# Reading substitutions in a minibinder for a TIGR02391 family protein

The target is a TIGR02391 family protein from Gammaproteobacteria.

Target sequence: MEEFKKLVEITELDKKHQLLSRVTGYVPDLNKTHEALSEVTLNDEVPEHIRGQFNVVKNMGLYCYFFYALAPEVQLKTYTIIESALRLKAENAGIYGQKNRPLMLKKLLTHAVDKGWVTDGGFRHIDNPNSANEWCRSMINVISSLRNSQAHGSSLLVPDFYHHICVCADFLNQLYPKQVRI

Starting binder sequence: PTWQELLKELEELYNDKRARGKATEEDVVVFEEGLWYTPFYLFFGMEDLAKEFLSDAIRWLKENPN

Every structure and binding outcome here is a computed prediction, not a measurement.

## D56K

Problem: Does D56K, in the binder's helix 3, hurt binding?

Solution: No, predicted binding is essentially unchanged. The aspartate rests against target V23 and T24, while lysine keeps the T24 contact and hydrogen-bonds to its backbone. Both target residues are uncharged, which may be why the charge reversal is tolerated. The starting design remains the incumbent, the best so far.

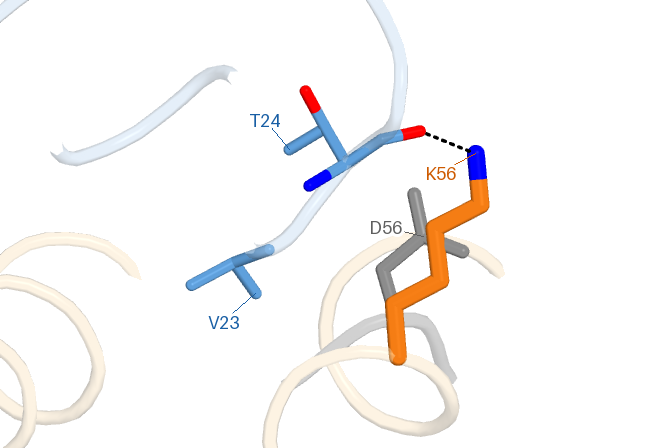
D56K beside target V23 and T24, with the old side chain gray, the new one orange and target residues blue. Only one of the repeated predictions is pictured each time, with dashes for its possible hydrogen bonds; only those that persist from model to model count as bonds in the text.

## Y37M/G45V/M46R/W60E

Problem: What happens to affinity when Y37M/G45V/M46R/W60E is introduced?

Solution: Predicted affinity falls. In the incumbent, binder Y37 hydrogen-bonds to the backbone of target L156 and L157. The binder's loop residues G45 and M46 lie by target W135 and H163 respectively, and its W60 covers target V23. Lost hydrogen bonds or new charges could be responsible, but the variant cannot be placed reliably, and no substitution is isolated.

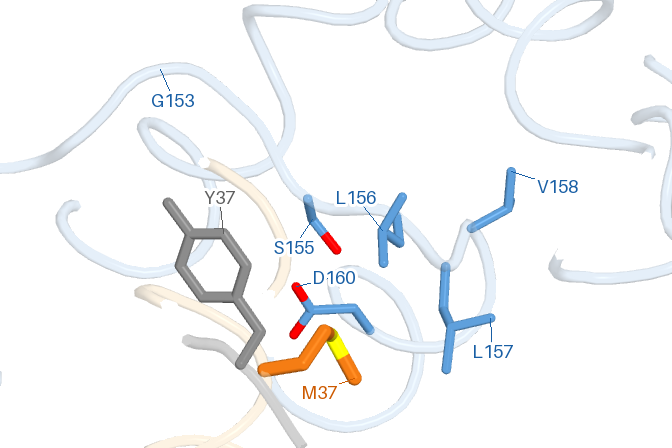
Y37M near target L156, L157 and V158.

## W60I

Problem: How would you characterise the effect of W60I, in helix 3?

Solution: Unfavourable: modelled binding suffers. Isoleucine is hydrophobic but much smaller than tryptophan, so it may cover target V23 less well. Its actual contacts are uncertain.

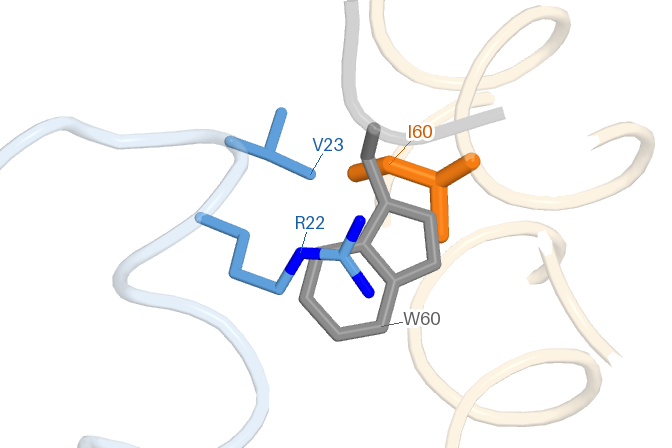
W60I beside target R22 and V23.

## E25T/F43Y/D56Y/W60F

Problem: Does E25T/F43Y/D56Y/W60F hurt binding?

Solution: Yes, it is predicted to. Binder E25 only grazes target L19, but binder F43 sits against target S138, M139 and V142, a largely nonpolar patch that may not welcome a hydroxyl. The other substitutions both alter side chains touching target V23. With no dependable model of this complex, the blame cannot be divided.

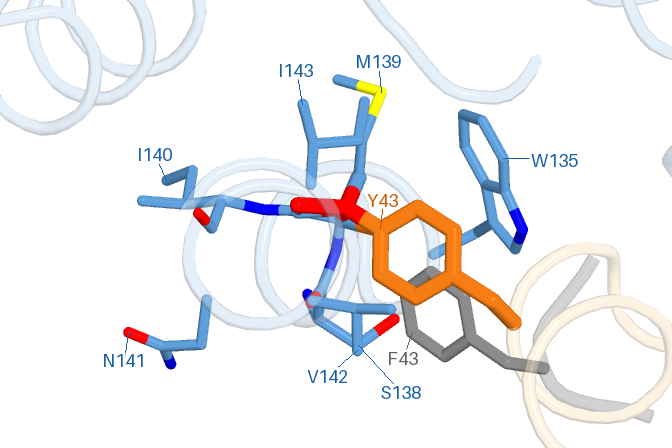
F43Y among target W135, S138, M139 and V142.

## W60M

Problem: What happens to affinity with W60M?

Solution: Computed affinity falls, and the binder's placement is again uncertain. Since neither methionine nor isoleucine replaces tryptophan, the surface at target V23 seems to need more than hydrophobicity, perhaps a broad ring.

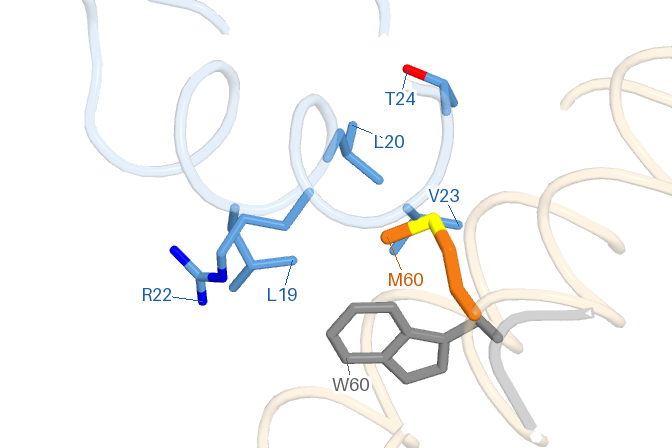
W60M, laid onto the earlier design's pose, near target L19, V23 and T24.

## F40N

Problem: How would you characterise the effect of F40N, in helix 2?

Solution: Favourable: predicted binding improves greatly. Phenylalanine leans on target L146, whereas asparagine only brushes target Q75 and H164. These contacts do not explain the gain, though a bulky ring may fit poorly among such polar neighbours. This variant becomes the incumbent.

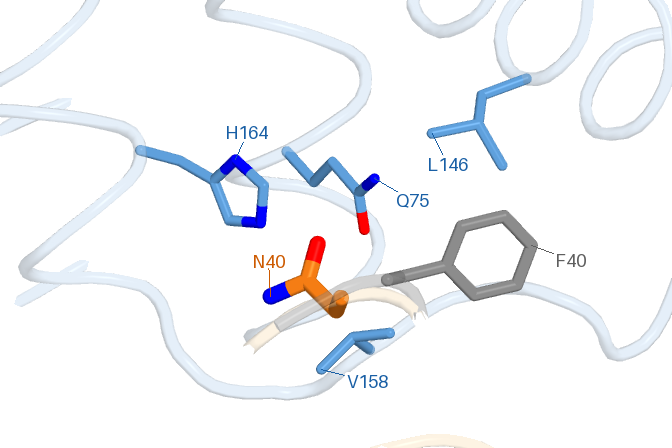
F40N with target Q75, L146, V158 and H164.

## Y37R

Problem: Does Y37R, also in helix 2, hurt binding?

Solution: No, it is predicted to help a great deal. In the current incumbent, the tyrosine hydrogen-bonds to target Y68, and arginine does the same, so the contacts leave the gain unexplained. One possibility is that a positive charge suits the nearby target D160. Y37R is carried forward with F40N.

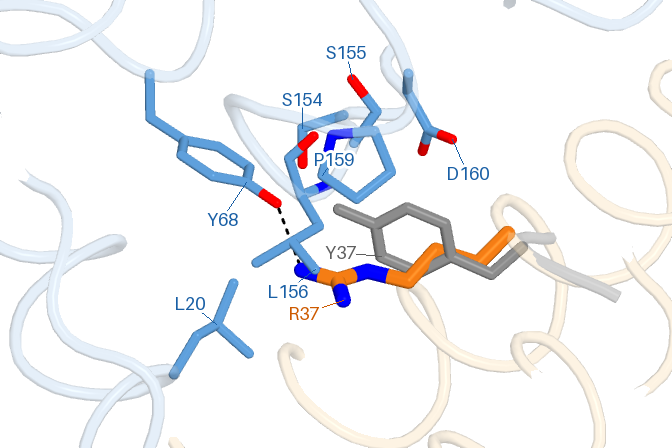
Y37R near target Y68, P159 and D160.

## E26D

Problem: What happens to affinity when E26D is introduced into helix 2?

Solution: Modelled affinity holds steady. The shorter acid still touches target L19 but loses the salt bridge to target R22, suggesting that this bridge adds little. The incumbent stays.

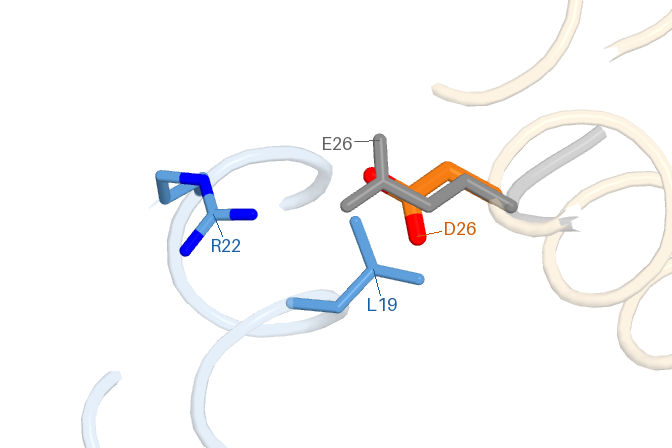
E26D beside target L19 and R22.

## N40S

Problem: How would you characterise the effect of N40S?

Solution: Neutral: predicted binding is about the same. In the incumbent, the asparagine now hydrogen-bonds to target H164, while serine merely skims target V158, D160 and H164. The benefit of F40N therefore probably comes more from removing the ring than from a particular bond. Asparagine is retained.

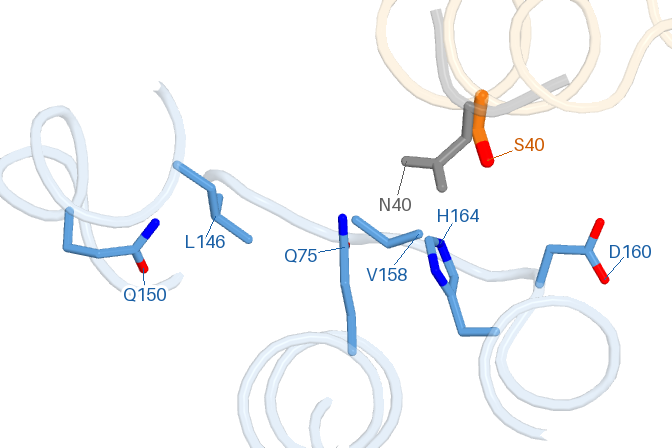
N40S near target V158, D160 and H164.

## E26D/W36K/D56K/L61F

Problem: Does E26D/W36K/D56K/L61F hurt binding?

Solution: No, computed binding improves. Binder D26 keeps the salt bridge to target R22 this time, and binder K56 adds contact with target T24, including a hydrogen bond to its backbone. Position 36 stays at the fringe near target S155, and position 61 has no consistent target contact before or after.

E26D and D56K are each neutral alone in earlier backgrounds, so the gain may come from the other substitutions or from the combination. All four enter the incumbent.

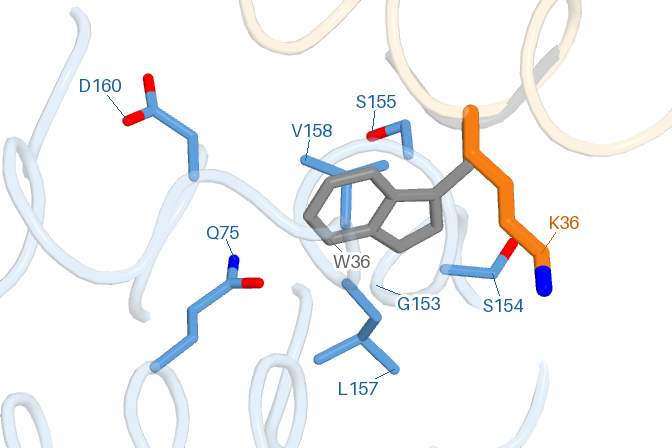
W36K near target S154, S155, L157 and V158.

## D26L/R37P/F53M/K56E

Problem: What happens to affinity with D26L/R37P/F53M/K56E?

Solution: Predicted affinity falls sharply, and no trustworthy bound arrangement emerges. Leucine cannot form the salt bridge to target R22. Proline cannot reproduce arginine's hydrogen bond to target Y68 and may distort helix 2. The other substitutions remove a ring and reverse a charge beside target T24. Any of these could contribute.

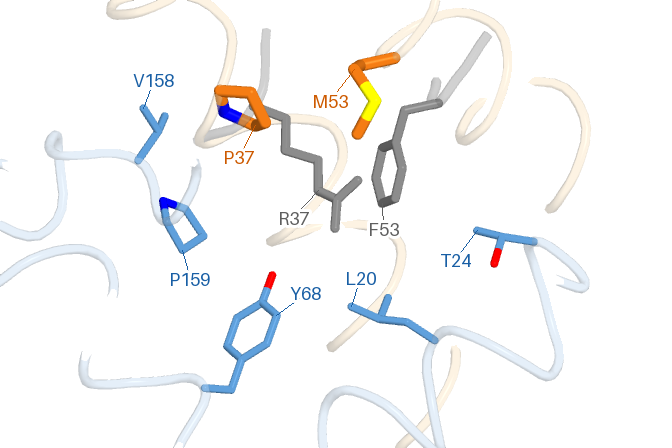
R37P/F53M with target L20, T24, Y68 and P159.

## F44Q

Problem: How would you characterise the effect of F44Q, at the end of helix 2?

Solution: Unfavourable: modelled binding suffers badly. The ring nestles among target H125, H163, H164 and V167. Glutamine hydrogen-bonds to H163 and H164 but gives up H125 and V167. Binder F43 also loses target W135, and binder N40 its bond to target H164. The new polar bonds apparently cannot repay the lost aromatic packing.

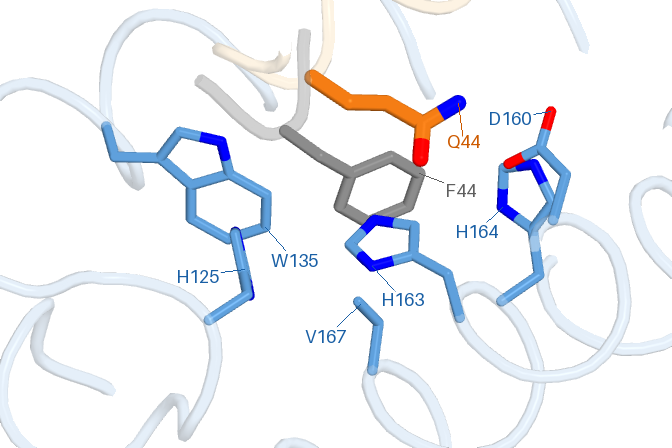
F44Q among target H125, H163, H164 and V167.

## F53I

Problem: Does F53I, in helix 3, hurt binding?

Solution: Yes, the predicted loss is large. Phenylalanine spans target L20 and T24, whereas isoleucine scarcely reaches T24. A shorter, branched side chain seems unable to fill this space.

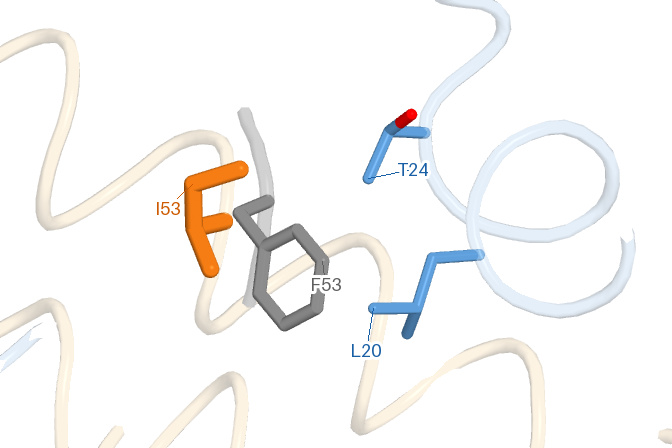
F53I beside target L20 and T24.

## F53A

Problem: What happens to affinity with F53A?

Solution: Computed affinity drops steeply. Alanine makes no lasting target contact, and binder R37 loses its hydrogen bond to target Y68. Together with F53I, this suggests that the ring's size and reach matter.

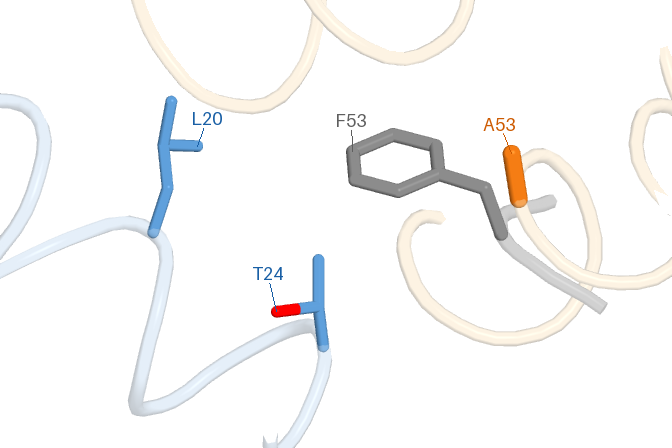
F53A beside target L20 and T24.

## E33G/K36R/P39Q/F43M

Problem: How would you characterise the effect of E33G/K36R/P39Q/F43M, all in helix 2?

Solution: Unfavourable: predicted binding is far weaker. Glycine forfeits glutamate's hydrogen bond to target Y68 and its packing against target L20 and P159. Methionine keeps the backbone hydrogen bond to target W135 but loses the ring's packing on W135, M139 and V142. Arginine gains contact with target L156 and L157, while glutamine finds no steady partner. The losses at positions 33 and 43 are plausible causes, but neither is tested alone.

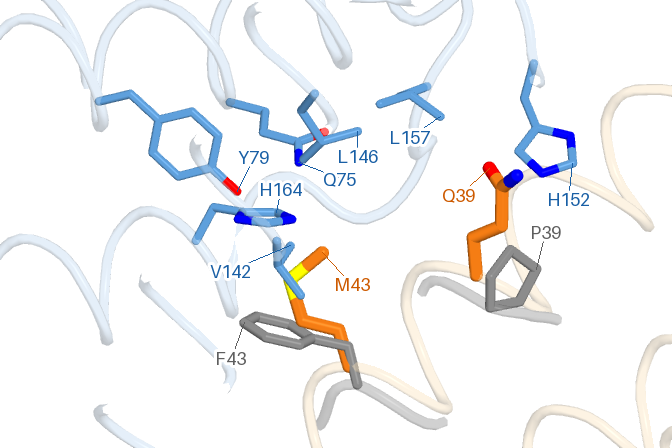
P39Q/F43M with target V142, L146 and L157.

## P39E

Problem: Does P39E hurt binding?

Solution: No, modelled binding is essentially unchanged. Glutamate settles against target L156, which proline only grazes, but the added contact brings no evident benefit. The incumbent stays.

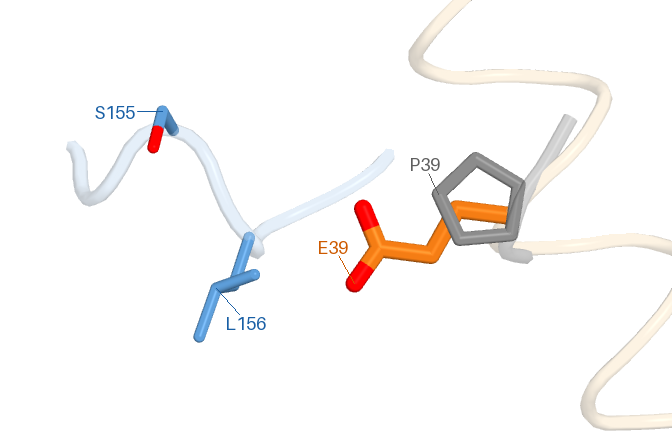
P39E beside target S155 and L156.

## What the target wants

The best design overall carries E26D/W36K/Y37R/F40N/D56K/L61F. Its interface is confidently modelled, and it is predicted to bind far better than the start.

Final binder sequence: PTWQELLKELEELYNDKRARGKATEDDVVVFEEGLKRTPNYLFFGMEDLAKEFLSKAIRWFKENPN

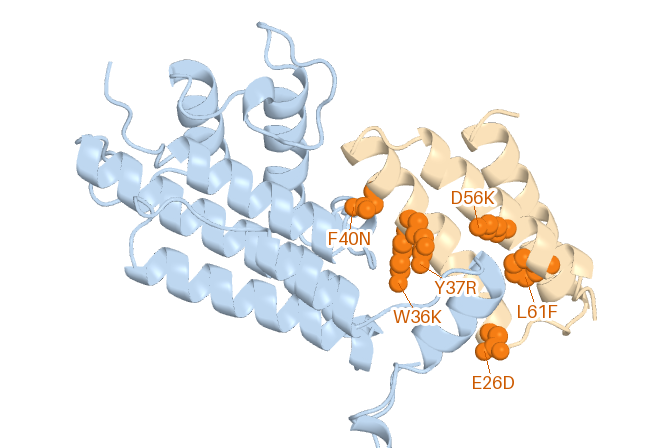
The final complex, with the target pale blue, the binder pale orange and side chains that differ from the start as orange spheres.

The predictions favour large aromatic side chains at particular sites: binder F44 among the target's histidines and V167, binder F53 across target L20 and T24, and binder W60 over target L19 and V23. Binder F43, against target W135, M139 and V142, and binder E33, bonded to target Y68, also look worth keeping, although they are changed only in combinations.

At binder positions 37 and 40, the predictions favour polar chemistry: arginine at 37, reaching target Y68, and a small polar residue at 40, asparagine or serine, near target D160 and H164. Positions 26, 39 and 56 tolerate the single substitutions tried. The predictions argue against phenylalanine at 40, against trading the ring at 44 for hydrogen bonds, and against smaller, nonaromatic side chains at 53 or 60.